Interviewer: How does a nanobody grip a helical surface where aromatic rings sit among charged and polar side chains? The target is an XkdX family protein from Bacillota.

Target sequence: MTFKQAFFKIYDRKINAGEITFSQTGIKKDDFTRLCTEEGFVFDEETLEKISVTMKLTEAEKTMLSDTLEKDIVSK

Starting nanobody: QVQLQESGGGLVQAGGSLRLSCAASGSNIYYSTNGWYRQAPGKQRELLASISSSGSTKYADSVKDRFTISRDNAKNTVYLQINSLKPEDTAVYYCNSAIIFSEDDKEDYWGQGTQVTVSS

Folding the sequences together gives this model.
Amino acid sequence: MTFKQAFFKIYDRKINAGEITFSQTGIKKDDFTRLCTEEGFVFDEETLEKISVTMKLTEAEKTMLSDTLEKDIVSK
Amino acid sequence: QVQLQESGGGLVQAGGSLRLSCAASGSNIYYSTNGWYRQAPGKQRELLASISSSGSTKYADSVKDRFTISRDNAKNTVYLQINSLKPEDTAVYYCNSAIIFSEDDKEDYWGQGTQVTVSS
Repeated sequence: MTFKQAFFKIYDRKINAGEITFSQTGIKKDDFTRLCTEEGFVFDEETLEKISVTMKLTEAEKTMLSDTLEKDIVSK
Repeated sequence: QVQLQESGGGLVQAGGSLRLSCAASGSNIYYSTNGWYRQAPGKQRELLASISSSGSTKYADSVKDRFTISRDNAKNTVYLQINSLKPEDTAVYYCNSAIIFSEDDKEDYWGQGTQVTVSS
């Protein structure tokens, strides 16, 4: 599972449940557009720290996101 | 730059089938809502099918039993299987990708369209 897949799994669930709105996340539209449209784009650390609060991420959700970032480091 | 390219259209006899493809290039946009529309001469463009980033699908009542939208994330491609074609399905078919921020605030990307012509 990629960072984008994990992020959108969490984001879509919270949006559909009415727990958050896009504006509440504080994500810049340009960054969100890049996440959707640029294959290698991931949020910077500042944005990741912000959304952990604004999207009300649980510790399990934070771990799921961080684990996806570590996948590219694993040697074969 | 997001670019969408439709393919798979053509001339087909009534009762036939086609598989339309929409390949995205310059970007990876299937984490947005993707849709297929059509426009016949003299008519307004109509939504046929959509697939959300989570994979949820919706269909227009007019095509619900005959058309199937799907997505292959690895190929950056959205498909529309169009079966049991009728002459009234003759139109230019467009793919769309939308990044939705709110009901009134979205970014739309469109393909150039592919012609489907159904002969009787």

Designer: It has to cover oily patches without stranding charges away from water. Every structure and outcome here is a computed prediction, untested by experiment. Numbering runs sequentially along each chain, without an antibody scheme.

Interviewer: Take I99N in the binder's CDR3. I99 rests against target F32, T33 and C36.

Designer: It is predicted to be strongly deleterious, and no reliable pose emerges. A polar amide probably makes a poor cover for this largely nonpolar patch.

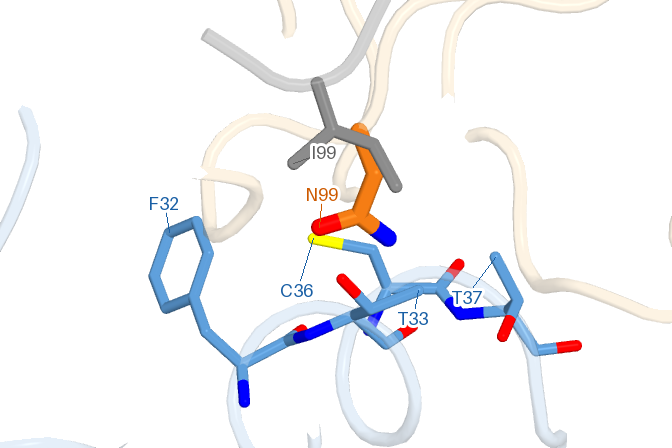
I99N overlaid on the earlier pose near target F32, T33 and C36, with the old side chain gray, the new one orange and target residues blue. In every panel, a dashed line is a polar contact in that particular model; the text follows the consensus of the predictions, so the two can differ.

Interviewer: What about I29L in CDR1, where the isoleucine only grazes target C36?

Designer: The prediction is neutral. Leucine makes no lasting contact, suggesting that this position contributes little directly. The starting design remains the current lead.

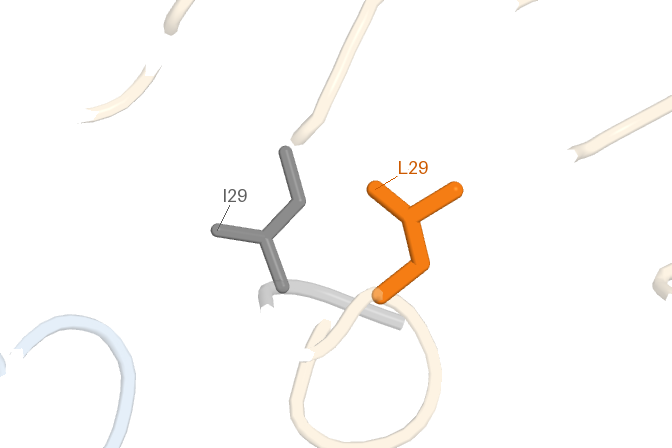
I29L, with the old binder overlaid on the new pose and no target residue near enough to draw.

Interviewer: Consider Y31F+S53F+I99P. Binder Y31 lies against target K4, Q5 and F8, S53 in CDR2 hydrogen-bonds to target D12, and I99 covers its patch.

Designer: Together they are predicted to be strongly deleterious, leaving the pose uncertain. Proline could distort CDR3, and phenylalanine cannot replace the serine's hydrogen bond, but the effects are inseparable here.

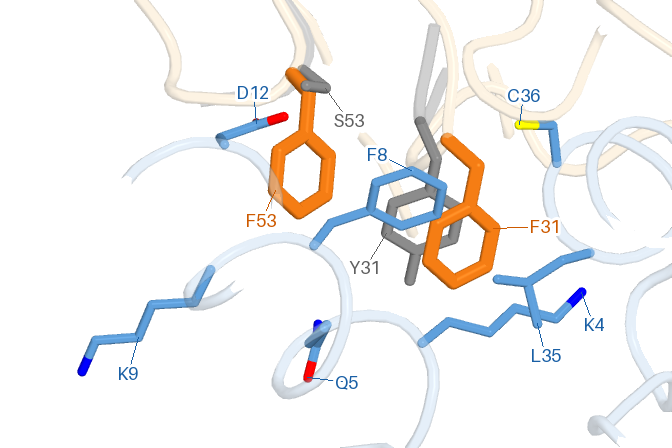
Y31F+S53F overlaid on the earlier pose near target K4, Q5, F8 and D12.

Interviewer: And F101L? This CDR3 ring nestles against target F22, K29 and F32.

Designer: That mutation is predicted to be severely deleterious, with no dependable pose. Leucine is still hydrophobic, but probably lacks the broad, flat face that suits those target rings and the lysine's carbon chain.

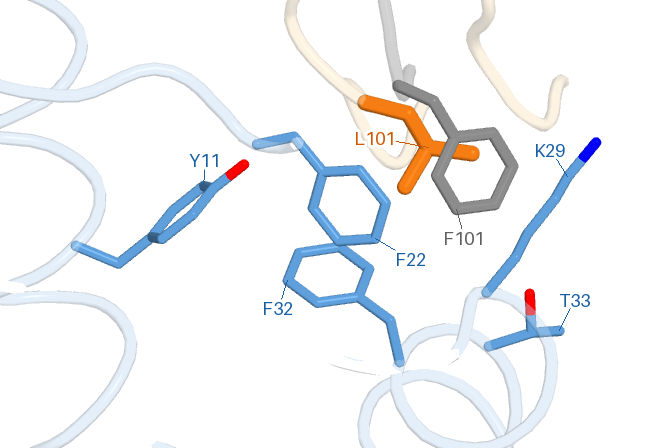
F101L beside target F22, K29 and F32.

Interviewer: S54G removes a CDR2 side chain that just brushes target D12. What happens?

Designer: It is predicted to be beneficial and becomes the current lead. G54 lightly touches target F8 and D12. The hydrogen bond to D12 passes from binder S53 to S52, S53 settles against F8, and binder V2 leaves target T37. Glycine's flexibility may let the loop seat better.

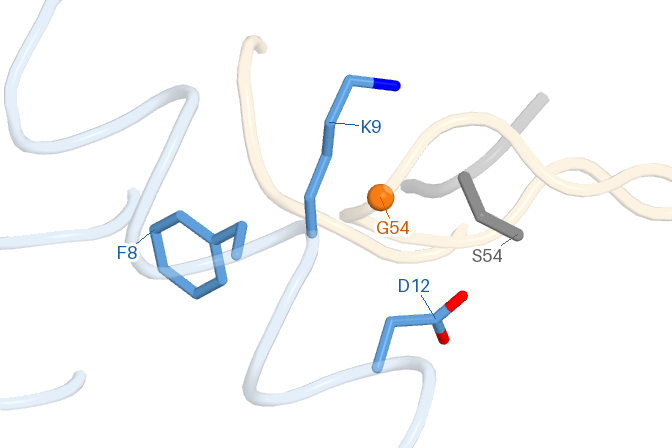
S54G near target F8, K9 and D12.

Interviewer: How does I99W fare, putting a larger hydrophobe where isoleucine meets target F32, T33 and C36?

Designer: A strongly deleterious result is predicted, without a trustworthy pose. Since asparagine also fares badly, the site seems to need both nonpolar character and modest size.

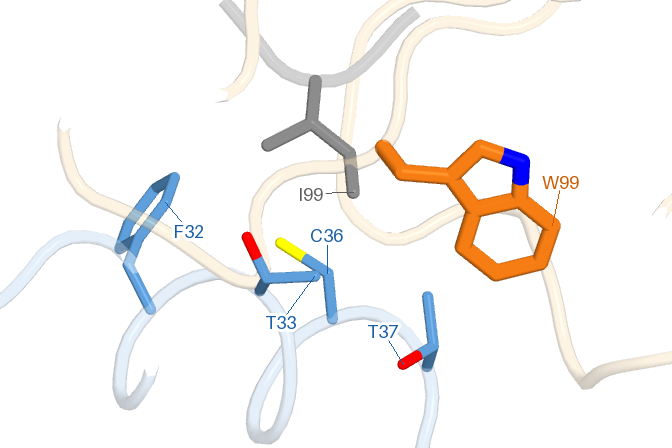
I99W overlaid on the earlier pose near target F32, T33 and C36.

Interviewer: In the current lead, binder Y31 touches target K4, Q5, F8 and C36. What does Y31G do?

Designer: It is predicted to be heavily deleterious. Glycine only skims F8 and C36, so the ring probably supplies packing that backbone alone cannot.

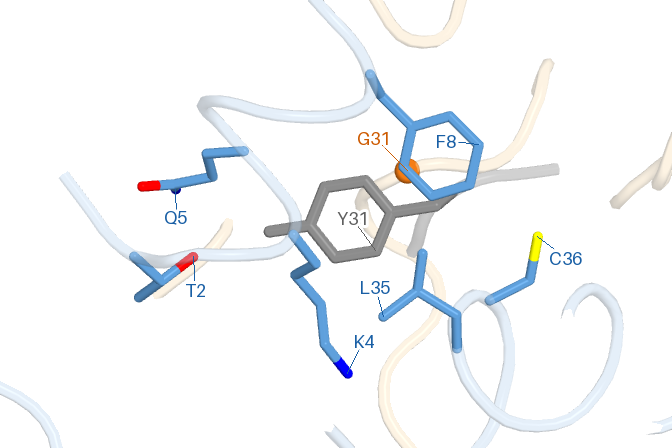
Y31G near target K4, Q5, F8 and C36.

Interviewer: And Y31F, removing only the hydroxyl from the ring that makes those contacts?

Designer: This one is predicted to be beneficial, and the current lead now carries Y31F+S54G. The ring keeps its partners, while the backbones of binder F31 and Y30 hydrogen-bond to the backbone of target C36. Y30 also meets target T37 and E39. Losing the hydroxyl may let this version of the loop sit closer.

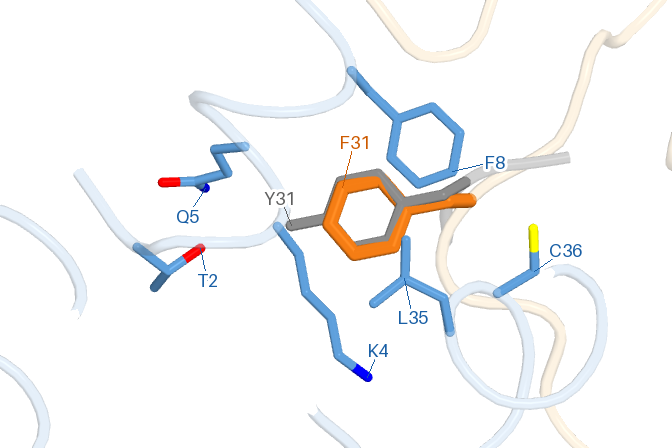
Y31F near target K4, Q5, F8 and C36.

Interviewer: Binder S52 hydrogen-bonds to target D12. What about S52R?

Designer: The prediction is strongly deleterious, and the pose is unresolved. Arginine complements aspartate in charge, but may be too long for a gap that serine spans.

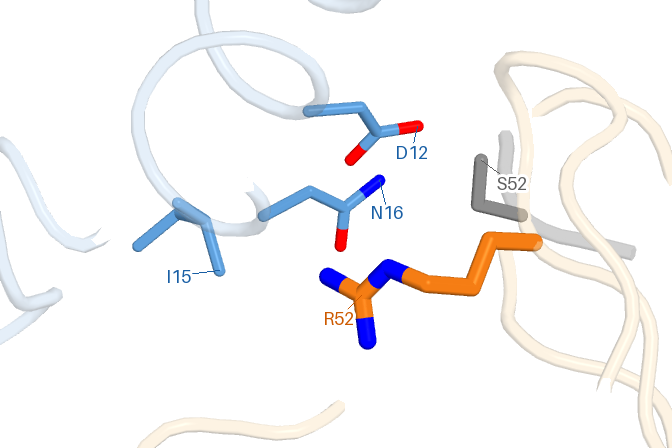
S52R beside target D12, I15 and N16.

Interviewer: D105Q changes the CDR3 aspartate that forms a salt bridge with target K29. How does that go?

Designer: It too is predicted to be strongly deleterious, with no convincing pose. Glutamine can hydrogen-bond, but the missing negative charge probably matters opposite lysine.

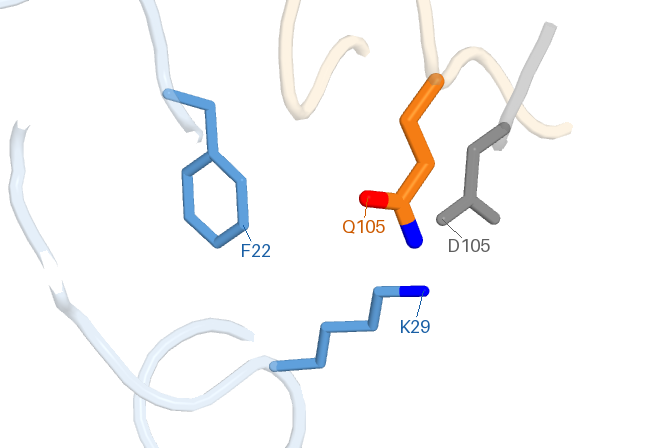
D105Q near target F22 and K29.

Interviewer: What of F101Y, adding a hydroxyl to the ring against target F22, K29 and F32?

Designer: It is predicted to be deleterious. Tyrosine keeps those contacts and adds a hydrogen bond to target T33, so contacts alone don't explain the result. Taking the hydroxyl out of water may cost more than the bond repays.

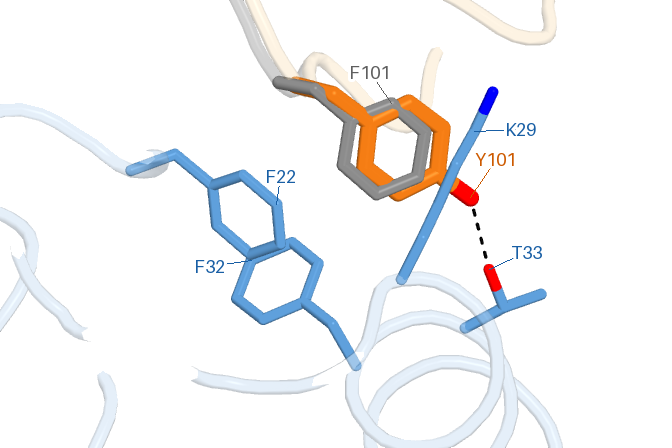
F101Y among target F22, K29, F32 and T33.

Interviewer: Now Y30F in CDR1. The tyrosine lies on target T37 and E39, and its backbone bonds to target C36.

Designer: The variant is predicted to be strongly deleterious. F30 has no stable contact, binder F31 loses its backbone bond to C36, and binder S53 and G54 lose theirs to target D12. The hydroxyl may help hold this loop arrangement, with effects reaching CDR2.

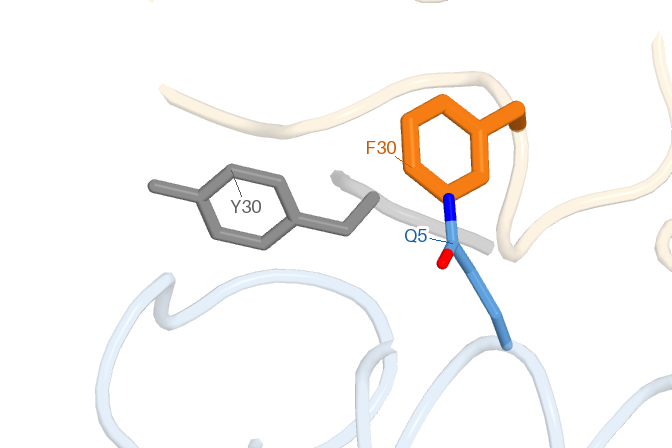
Y30F near target Q5, with the old binder overlaid on the new pose.

Interviewer: Take F31S+S52A+S53A. Binder F31 meets target K4, Q5, F8 and C36, S52 bonds to target D12, and S53 touches F8 while its backbone bonds to D12.

Designer: The combination is predicted to be severely deleterious. S31 retains only packing with C36, A52 hardly reaches D12, and binder Y30 loses its contacts, while A53 keeps the serine's. Ring loss is a plausible cause, given Y31G, but the missing S52 bond could contribute.

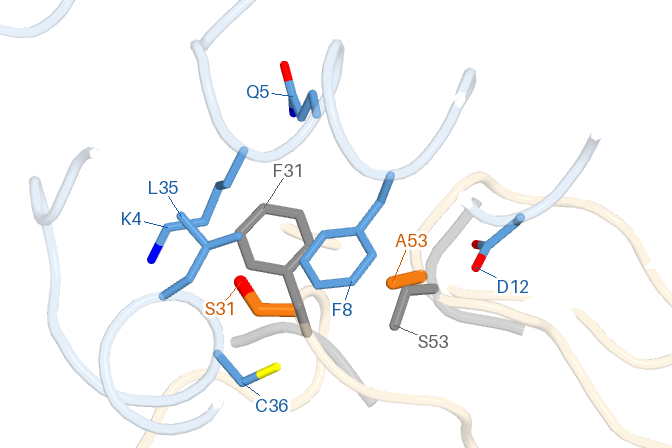
F31S+S53A near target K4, Q5, F8, D12 and C36.

Interviewer: What if D105S replaces the aspartate paired with target K29?

Designer: That is predicted to be strongly deleterious, and no pose is reliable. Short serine and longer glutamine both fare badly, which points toward charge as the missing ingredient.

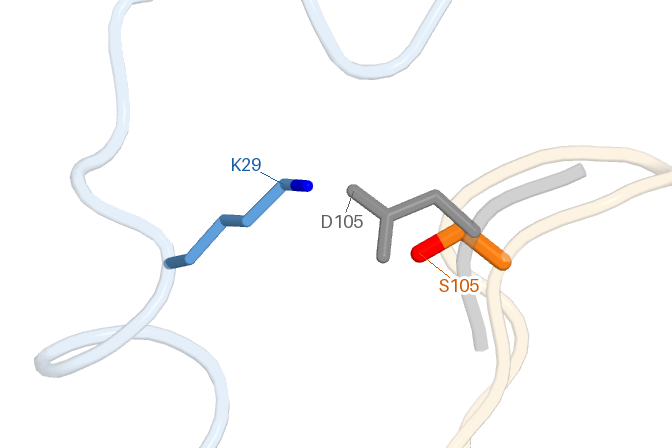
D105S beside target K29.

Interviewer: Consider Y30F+F31Y+S32F, all in CDR1. Binder Y30 touches target C36, T37 and E39, F31 touches K4, Q5, F8 and C36, and S32 has no regular partner.

Designer: The set is predicted to be beneficial and joins S54G in the current lead. The loop's contacts shift: F30 moves onto target Q5, F8 and K9, Y31 covers K4, F8 and C36, and the binder's new F32 meets C36 and T37. Binder S53 trades its F8 contact and backbone bond for packing against target D12.

The rings seem to share the surface cooperatively. No single mutation can take the credit, and Y30F alone is predicted to be deleterious.

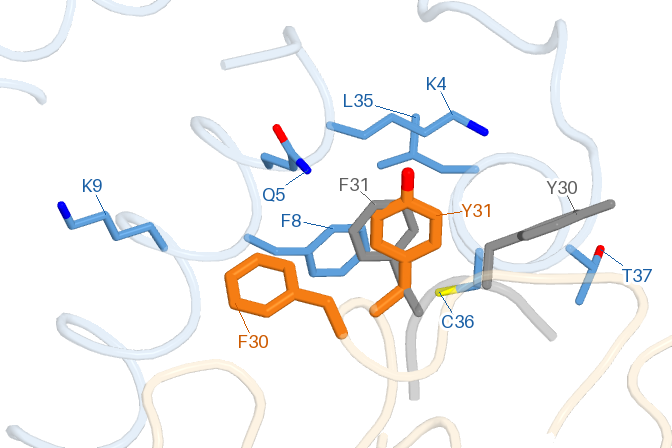
Y30F+F31Y near target K4, Q5, F8, K9, C36 and T37.

Interviewer: How about T33I+F101Y+D105Q? The binder's T33 has no steady contact, F101 sits against target F22, K29 and F32, and D105 pairs with K29.

Designer: A strongly deleterious outcome is predicted. I33 still has no partner, and Q105 touches K29 without a salt bridge. Y101 bonds to target T33, while binder E107 loses its bond to that threonine. Both CDR3 mutations are individually unfavorable in the previous lead, so either could contribute.

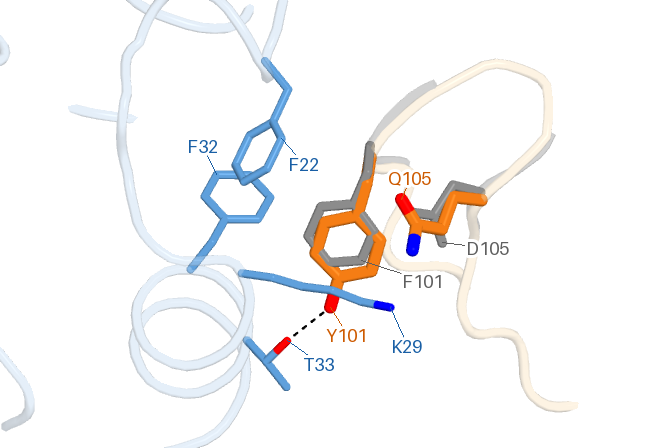
F101Y+D105Q near target F22, K29, F32 and T33.

Interviewer: With CDR1 changed, what does S52R do to the serine's hydrogen bond with target D12?

Designer: It is predicted to be deleterious, though less so than before. Arginine does form a salt bridge with D12. However, binder F30 leaves target Q5 and F8, Y31 picks up Q5, and S53 shifts from D12 to F8. Accommodating the long side chain apparently disturbs neighboring packing.

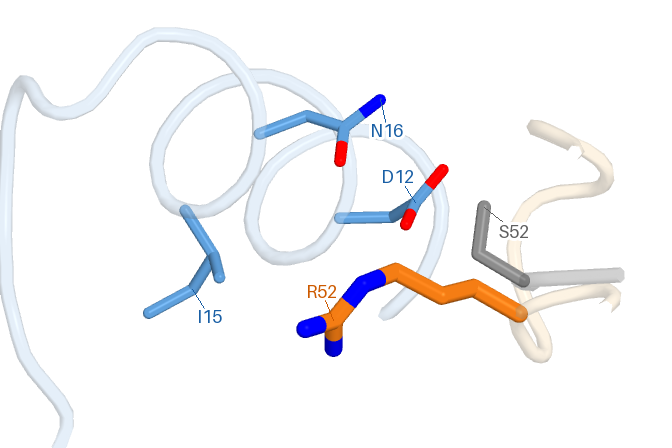
S52R beside target D12, I15 and N16.

Interviewer: Take S27W+F101W+Y109S. Binder S27 in CDR1 bonds to the backbone of target C36, F101 meets target F22, K29 and F32, and Y109 in CDR3 lies on target T37.

Designer: This variant is predicted to be heavily deleterious. W27 touches T37 but loses the bond, W101 loses target F32, and S109 makes no lasting contact. Binder S56 gains a bond to target N16, but F30 leaves F8 and G54 loses its bond to D12. The bulkier rings may displace the binder, though no mutation is isolated.

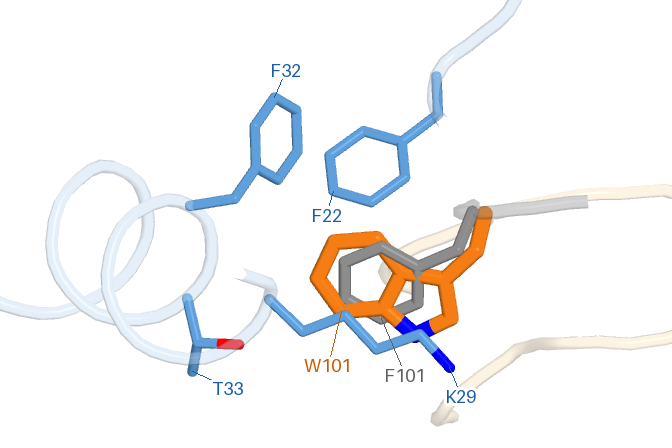
F101W near target F22, K29, F32 and T33.

Interviewer: And F101Y alone in the current lead, where the phenylalanine still meets target F22, K29 and F32?

Designer: Here it is predicted to be strongly deleterious. Tyrosine keeps that packing and bonds to target T33, but binder E107 loses its own bond there, and F30 leaves target F8. Competition for the threonine may add to the cost of burying a hydroxyl.

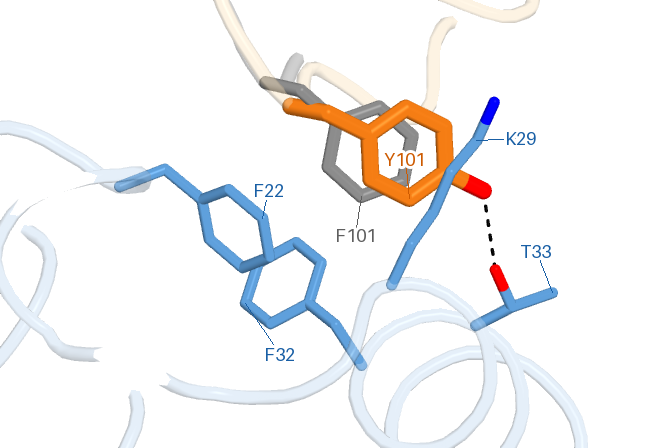
F101Y among target F22, K29, F32 and T33.

Interviewer: Which design comes out best overall?

Designer: The one carrying Y30F+S32F+S54G, with binder position 31 back to tyrosine. It is predicted to be far better than the start, with a confidently modelled interface.

Final nanobody: QVQLQESGGGLVQAGGSLRLSCAASGSNIFYFTNGWYRQAPGKQRELLASISSGGSTKYADSVKDRFTISRDNAKNTVYLQINSLKPEDTAVYYCNSAIIFSEDDKEDYWGQGTQVTVSS

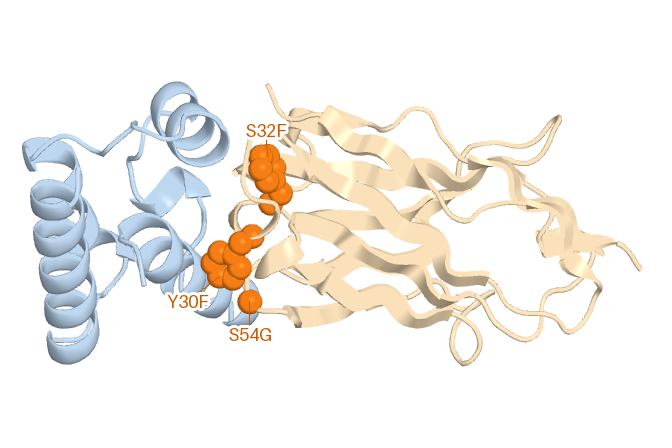
The final complex, with the target pale blue, the binder pale orange and side chains that differ from the start as orange spheres.

Interviewer: So what does this target want from a binder?

Designer: The predictions favor aromatic rings at binder positions 30 to 32, spread across target K4, Q5, F8, K9, C36 and T37. Whether tyrosine or phenylalanine suits depends on the neighbors. Near target D12, they favor small CDR2 residues, with serine at 52 to hydrogen-bond and glycine at 54.

In CDR3, they favor isoleucine at 99 against target F32, T33 and C36, phenylalanine at 101 against target F22, K29 and F32, and negatively charged aspartate at 105 opposite K29. Binder S27, E107 and Y109 add contacts, though none is tested alone.

They disfavor stripping the ring from 31, arginine at 52, polar or oversized residues at 99, leucine or tyrosine at 101, and uncharged residues at 105. An added hydrogen bond or salt bridge is not enough to improve the prediction when the surrounding fit suffers.